Designing an antibody Fv against a Bradyrhizobium GIY-YIG protein

The target was a GIY-YIG domain-containing protein from Bradyrhizobium. The site lay mainly on two helices, one near each end of the sequence, with neighbouring loops and strands.

Target sequence: MRGEPKAVKAKFGQLIRSPMVQFPNAGERLDVPRLQGVYIIYDPKGRVAHVGRTVRGKRGLHQRLSNHMQGKSSFVAKALDGKGSVLRGRYKYRFIEIKGNRLRAFLEAFAIGQLCPDHIGDGALLSE

Starting Fv: VH: EVQLLESGGGVVQPGGSLRLSCAASGFTFSSYAMNWVRQAPGRGLEWVSAISTSGRTTYYADSVKGRFTISRDNSKNTLYLQMNSLRAEDTAVYYCAKDNIPNSEDLTDQVFDYWGQGTLVTVSS VL: DIVMTQSPLSLPVTPGEPASISCRSSQSVRILGSLSALDWYLQKPGQSPQLLIYLAFVQFSGVPDRFSGSGSGTDFTLKISRVEAEDVGVYYCMQSARLPITFGQGTRLEIK

Folding the sequences together gives this model.
């Protein structure tokens, strides 16, 4: 338990200062690792639209961001009227690899509180 | 491993010109916004100018607008400051400073994670 | 322009005691959600400035744990829990929420 608040803050700093990547245009492939992590989605005006994390054992960040583009998420259902294609070529994201499930959950919760994203889905409030 | 090395300072008369350079190494220079910050002897820090990753966006403090020109050559990993019509109040140590967010064209929300050693500009008659 | 006001401007401290430096902005420096574009730098005698804290509260890599930052919006504090001799220098806050980027006047920390 000791050191967890410090570790969360350090990882948050790394996340918020990581590369900003645009969602791929139609016909282009999503180029993110299949690793476990935490991510931030930004709208075209640079506002924070969504913060999320991956679930251990799935195809990680690649699967999670692909689900958004395919309309298979609470975020897209509620914020984009189910139209995941709106993300392509317009929205941007950042991410960081976090191997431990506990740290990913704390980092996601901390990032949600700090960034106040426009969408807070059931997945962000409940462990995936 | 990140290094920033300013050069081109010296003594110049009022109305003169100098060109400062900042040689960068240890990071992908073209991915980061760059800044000039100055410090007059015995005084505090004053931000002078910034340039975006591509060089397409620049901004200047009012005190130097119209007299100083910031530029960069990403092929040479070098930041420049052309200083014209120099005045006594431009006397300062000039630092280059690197933003820590990669791939941003926005000059706001900068964090200066690395600074050069500075180069002294003295404007005296 | 956003004016950054530090207090105190001179801060004599006994080694081992805590220190606290205030920085106030004339306008909000908030950028995203509750985040503020407020950084703290230390300039040791004869050296270039070095980053201590960014986003008001995030320690830069390699900065000792005795340094911490807090605050949001317009009111910010840098704390040193136990001052050491190597902490001598001038501390500056900086905002980058709006251009032009502006610094506080500096707080000179000295061992008394």
């Amino acid at each position: 338990m000791r050191g967890e608040p410090k570790a969360v803050k350090a990882k948050f700093g790394q996340l918020i200062r990581s590369p900003m990547v645009q969602f791929p245009n139609a016909g282009e492939r999503l180029d993110v690792p299949r690793l476990q992590g935490v991510y931030i989605i930004y709208d075209p005006k640079g506002r924070v639209a969504h913060v999320g994390r991956t679930v251990r054992g799935k195809r990680g960040l690649h699967q999670r961001l692909s689900n958004h583009m395919q309309g298979k998420s609470s975020f897209v259902a509620k914020a984009l009227d189910g139209k995941g294609s709106v993300l392509r070529g317009r929205y941007k994201y950042r991410f960081i690899e976090i191997k431990g499930n506990r740290l990913r959950a704390f980092l996601e919760a901390f990032a949600i509180g700090q960034l106040c994203p426009d969408h807070i889905g059931d997945g962000a409030l409940l462990s995936e | 491993e990140v290094q920033l090395l300013e050069s081109g300072g010296g003594v110049v008369q009022p109305g003169g010109s100098l060109r400062l350079s900042c040689a960068a190494s240890g990071f992908t220079f073209s991915s980061y916004a760059m800044n000039w910050v100055r410090q007059a002897p015995g005084r505090g820090l004053e931000w002078v100018s910034a340039i975006s990753t591509s060089g397409r966006t620049t901004y200047y403090a009012d005190s130097v607008k119209g007299r100083f020109t910031i530029s960069r050559d990403n092929s040479k990993n070098t930041l420049y400051l052309q200083m014209n019509s120099l005045r006594a109040e431009d006397t300062a140590v000039y630092y280059c400073a690197k933003d820590n967010i990669p791939n941003s064209e926005d000059l706001t929300d900068q964090v200066f994670d690395y600074w050069g050693q500075g180069t002294l500009v003295t404007v005296s008659s | 322009d956003i004016v950054m006001t530090q207090s105190p401007l001179s801060l004599p401290v006994t080694p081992g005691e805590p220190a606290s430096i205030s920085c106030r902005s004339s306008q909000s420096v908030r950028i995203l959600g509750s985040l503020s574009a407020l950084d703290w730098y230390l300039q040791k005698p004869g050296q270039s400035p070095q980053l201590l804290i960014y986003l008001a509260f995030v320690q830069f890599s390699g900065v000792p744990d005795r340094f911490s930052g807090s605050g949001s919006g317009t009111d910010f504090t840098l704390k040193i829990s136990r001052v050491e001799a190597e902490d001598v220098g001038v501390y500056y806050c900086m905002q980058s929420a709006r251009l032009p980027i502006t610094f506080g006047q500096g707080t000179r920390l000295e061992i008394k």

Structures and binding outcomes alike were computational estimates, and none was measured. Numbering ran sequentially along each chain, with binder residues marked heavy or light.

In the starting model, CDR-H3 surrounded target R17. Heavy D99 and D109 formed salt bridges with it, heavy N100 made a hydrogen bond, and heavy I101 and V111 lay against it. CDR-L1 and CDR-L2 covered a largely hydrophobic surface including target F12, I16, V48, F110 and L115. Each round was built on and compared with the reference, the best design so far.

In round 1, light S34N was predicted to strengthen binding. This CDR-L1 position kept its backbone-to-backbone hydrogen bond with target Q114, but traded serine's other bonds to that residue for one to the backbone of target G113. The longer amide may have reached the end of the helix more comfortably. The variant became the reference.

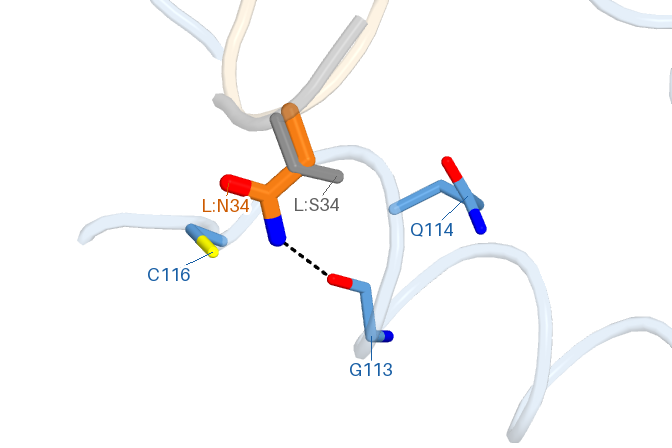
Light S34N beside target G113, Q114 and C116, with the old side chain gray, the new one orange and the target residues blue. The close-ups each come from a single predicted structure, whose polar contacts are dashed; the text follows the consensus of the predictions, so the two can differ.

Round 2 combined heavy D109G with light L35D/Y54L, and predicted affinity was far lower. No reliable pose emerged. In the reference, heavy D109 paired with target R17, light Y54 rested on target G13 and R17, and light L35 sat among target F12, I16, Q114 and L115. A carboxylate on that hydrophobic patch was plausibly costly, but the three effects could not be separated.

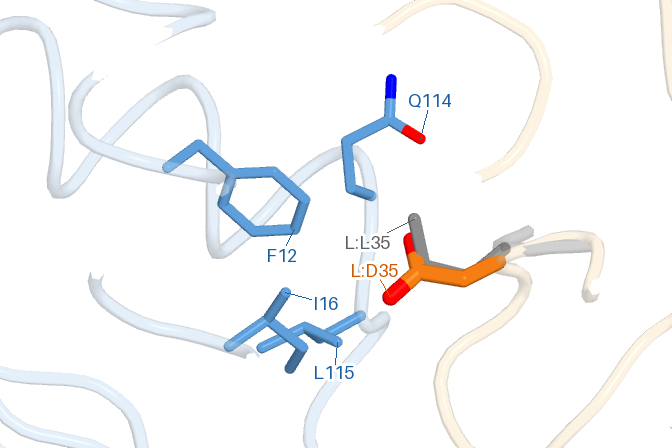
Light L35D laid onto the reference pose, with target F12, I16, Q114 and L115.

For heavy D109E alone, in round 3, computed binding was far weaker, and the Fv could not be placed with confidence. Aspartate had held target R17 through a salt bridge and a backbone hydrogen bond. Glutamate kept the charge, so its extra methylene probably fitted poorly in the loop as it then stood.

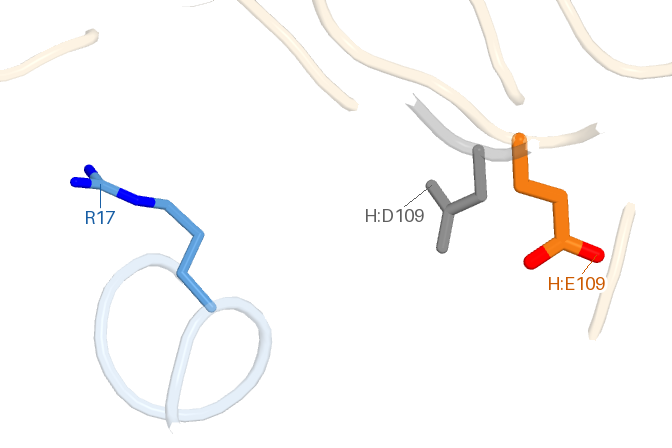
Heavy D109E beside target R17.

In round 4, the heavy I101Q variant was expected to gain affinity. Glutamine lay against target R17 as isoleucine had, and added a hydrogen bond to R94 on a target strand. A polar tip seemed to suit this spot near two arginines, although light Y54 lost its contact with target R17. The substitution was carried forward.

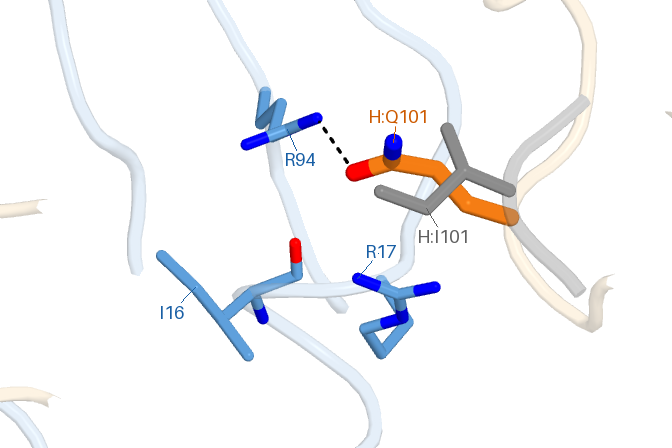
Heavy I101Q with target I16, R17 and R94.

In round 5, heavy N100T/D109E with light N34S made for a far worse predicted binder. Heavy T100 still hydrogen-bonded to target R17 but no longer packed against it, heavy E109 lacked the salt bridge, and heavy Q101 lost its bond to target R94. Light S34 regained its original bonds to target Q114. A looser hold on the arginines was a likely cause, perhaps compounded by undoing round 1.

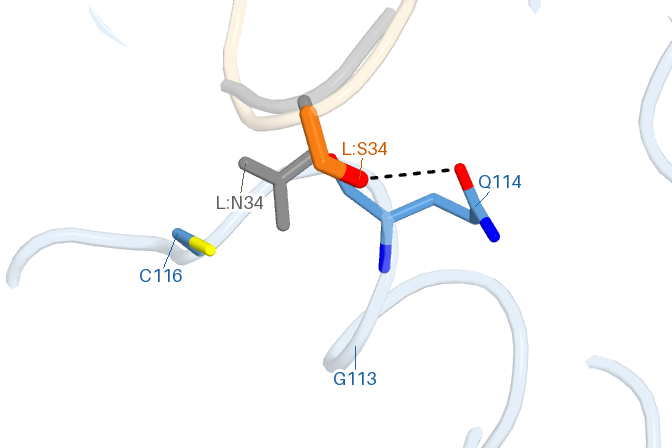
Light N34S with target G113, Q114 and C116.

In round 6, heavy V111P with light L32A/L55G sharply decreased modelled affinity and left no dependable pose. Heavy V111 had flanked target R17, light L32 had covered target V48 and L115, and light L55 had only grazed target I16. Lost hydrophobic surface or loops disturbed by proline and glycine could each have contributed.

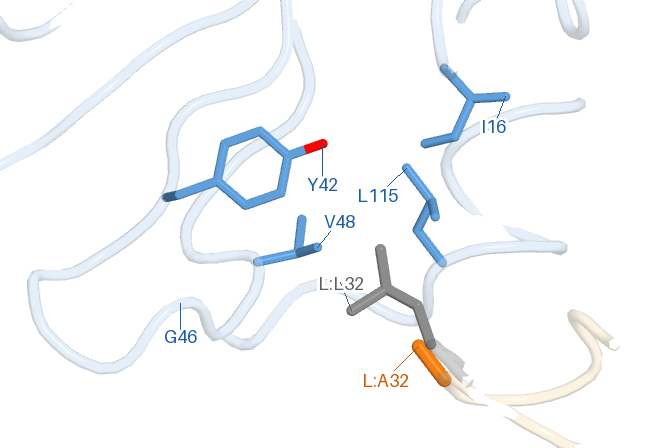
Light L32A laid onto the reference pose, near target Y42, V48 and L115.

In round 7, heavy P102K/D109E with light L32Y was predicted to strengthen binding. Light Y32 kept leucine's contacts with target V48 and L115 and also reached target Y42. Heavy K102 only brushed target R17 and P19, whereas proline had rested on P19, and heavy Q101 gained a hydrogen bond to the backbone of target S18. Heavy E109 kept only its backbone bond to target R17. Packing was also lost between light L35 and target Q114, and between light D65 and target K6.

The broad aromatic ring, or a CDR-H3 freed of its proline, may have outweighed these losses, though neither was tested alone. All three substitutions entered the reference, including one that had fared badly by itself.

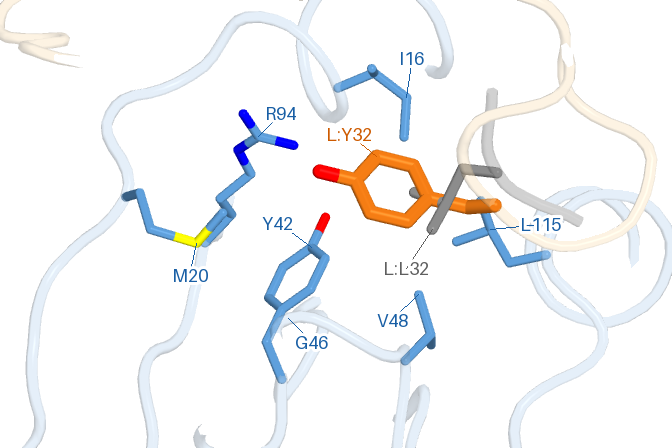
Light L32Y with target Y42, V48, R94 and L115.

Round 8 tested light F60Y, and predicted affinity was similar. Neither ring at this CDR-L2 position made a lasting contact with the target, so the hydroxyl presumably had nothing to engage. The reference kept phenylalanine.

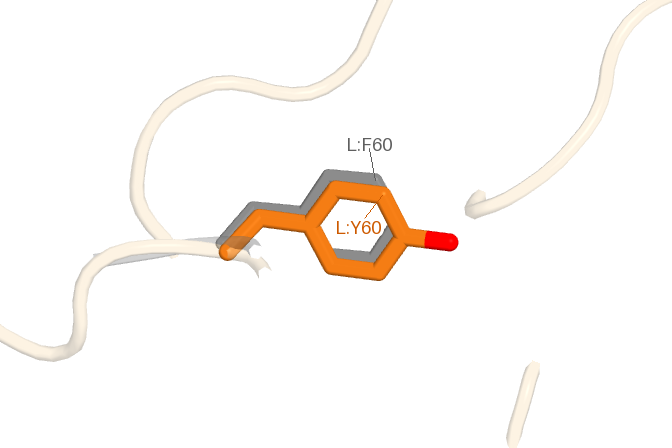
Light F60Y, with no target residue close enough to draw.

For heavy Q101D, in round 9, computed binding was far weaker, with no trustworthy pose. Glutamine had hydrogen-bonded to target R17 and R94 and to the backbone of target R17 and S18. Aspartate offered a complementary charge but was probably too short for that network, and its side chain could not donate hydrogen bonds.

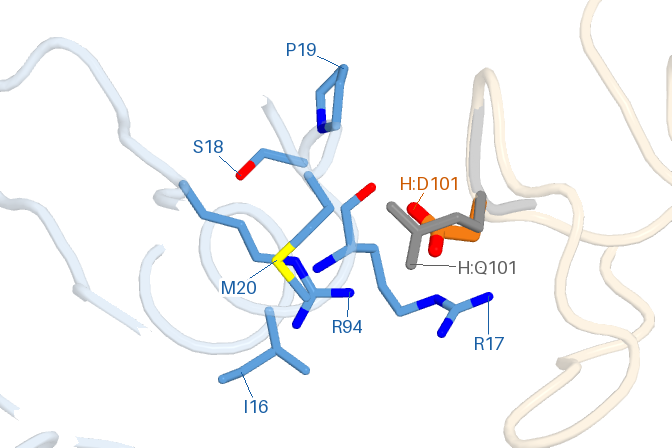
Heavy Q101D laid onto the reference pose, with target R17, S18 and R94.

In round 10, the light G33S variant was expected to lose much of its affinity. Glycine had skimmed target Q114, L115 and C116, while serine settled against C116. The contacts did not explain the size of the loss. CDR-L1 may have needed glycine's backbone freedom here.

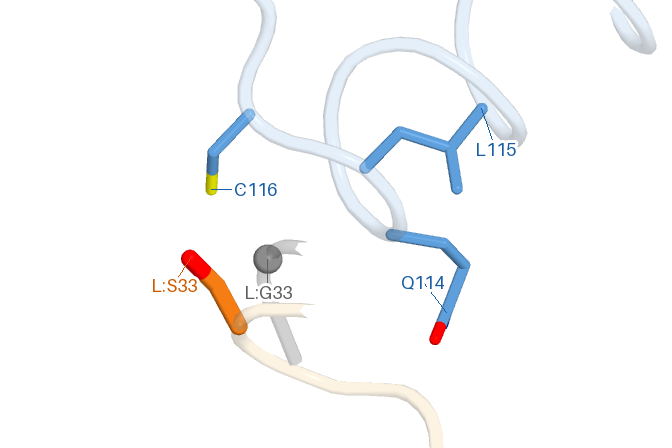
Light G33S with target Q114, L115 and C116.

In round 11, light L35Y made for a far worse predicted binder, whose placement was uncertain. Leucine had fitted among target F12, I16 and L115. Tyrosine was probably too bulky there, and the site appeared to favor a medium-sized aliphatic side chain.

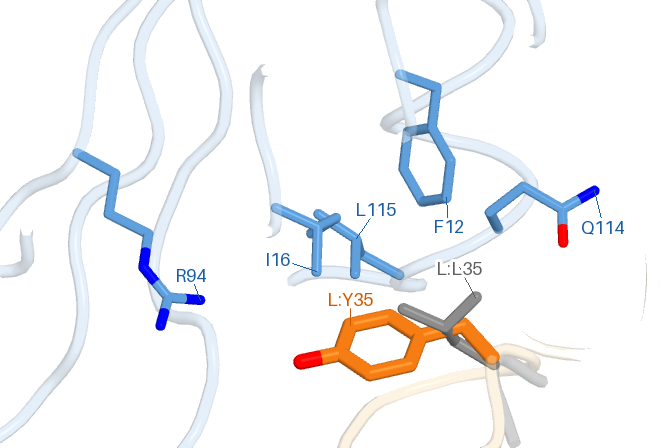
Light L35Y with target F12, I16, Q114 and L115.

In round 12, heavy D99E greatly decreased modelled affinity. The salt bridge to target R17 survived, but heavy Q101 lost its bond to the backbone of target S18. The longer acid may have kept its own pairing by displacing the rest of the loop.

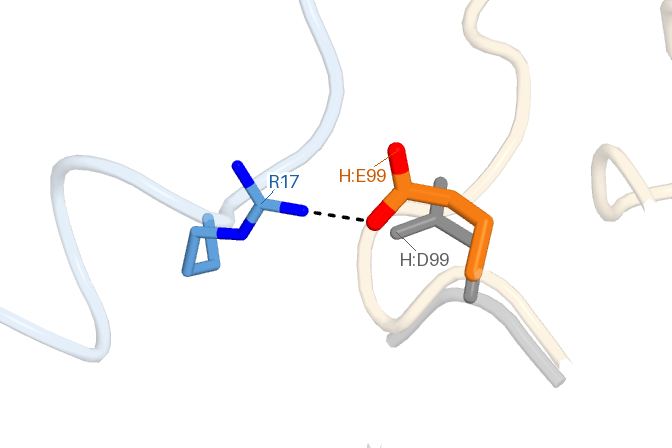
Heavy D99E beside target R17.

In round 13, light Y32F was predicted to weaken binding severely. Tyrosine's packing against target Y42, V48 and L115 gave way to a glancing contact with target G46. The hydroxyl therefore seemed to help seat the ring, although no hydrogen bond was identified for it.

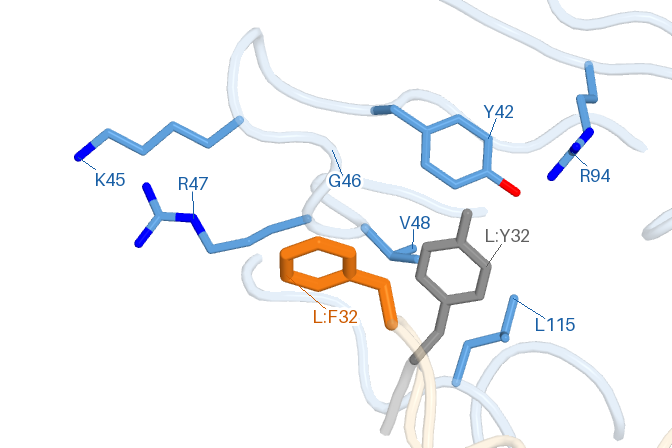
Light Y32F with target Y42, G46, V48 and L115.

Round 14 combined heavy E109N/V111I with light Y32L, and predicted affinity was lower. Both heavy positions kept their contacts with target R17, though heavy N100 stopped packing against it. Light L32 covered target V48 and L115 but missed Y42. Contacts recovered elsewhere, including the bond from light N34 to target G113, apparently did not compensate.

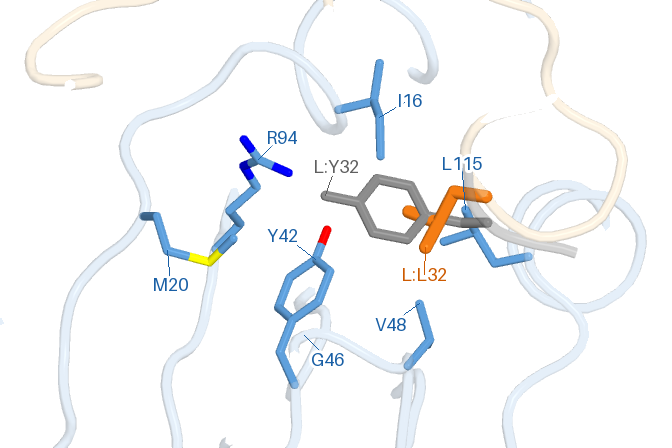
Light Y32L with target Y42, V48 and L115.

For heavy N100Q with light G33Q/V58Y, in round 15, computed binding was far weaker, and no convincing pose was found. Heavy N100 had bonded to target R17, light G33 had skirted target Q114 to C116, and light V58 had rested on target G13. Every substitution added bulk, so crowding was plausible, but none could be singled out.

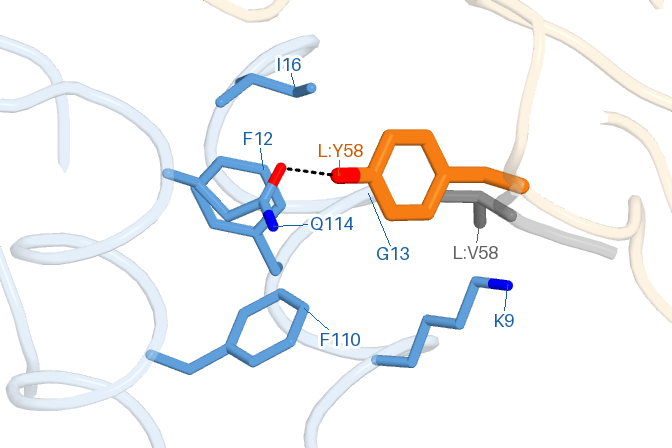
Light V58Y with target K9, F12, G13 and I16.

The best design was the reference from round 7, carrying heavy I101Q/P102K/D109E and light L32Y/S34N. It was predicted to bind far better than the start, with a confidently modelled interface.

Final Fv: VH: EVQLLESGGGVVQPGGSLRLSCAASGFTFSSYAMNWVRQAPGRGLEWVSAISTSGRTTYYADSVKGRFTISRDNSKNTLYLQMNSLRAEDTAVYYCAKDNQKNSEDLTEQVFDYWGQGTLVTVSS VL: DIVMTQSPLSLPVTPGEPASISCRSSQSVRIYGNLSALDWYLQKPGQSPQLLIYLAFVQFSGVPDRFSGSGSGTDFTLKISRVEAEDVGVYYCMQSARLPITFGQGTRLEIK

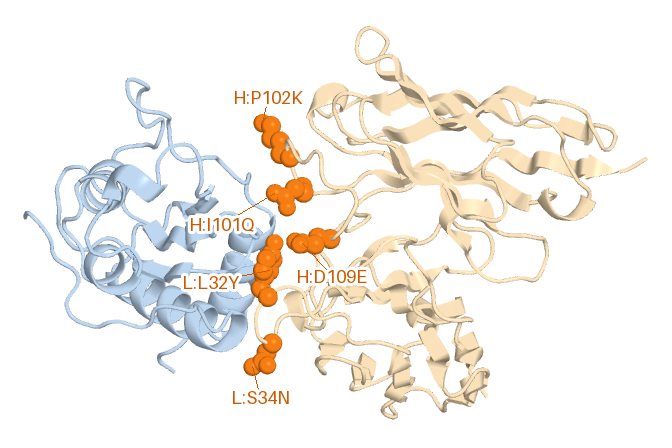
The final complex, with the target pale blue, the binder pale orange and side chains that differ from the start as orange spheres.

Overall, the predictions favored a closely fitted polar cradle for target R17: a short acid at heavy 99, and a long neutral amide at heavy 101 that also reached target S18 and R94. Heavy N100 and V111 completed it, though neither was varied alone. Glutamate at heavy 109 was favored only alongside heavy K102 and light Y32.

On the light chain, they favored tyrosine at 32 over target Y42, V48 and L115, glycine at 33, asparagine at 34 by the target Q114 backbone, and leucine at 35 among target F12, I16 and L115. Light F57 on the helices and the salt bridge from light D65 to target K6 persisted but were never tested. The predictions argued against added bulk at light 33 or 35, and against seemingly mild swaps that lengthened heavy D99, turned heavy Q101 into a short acid or removed the hydroxyl of light Y32.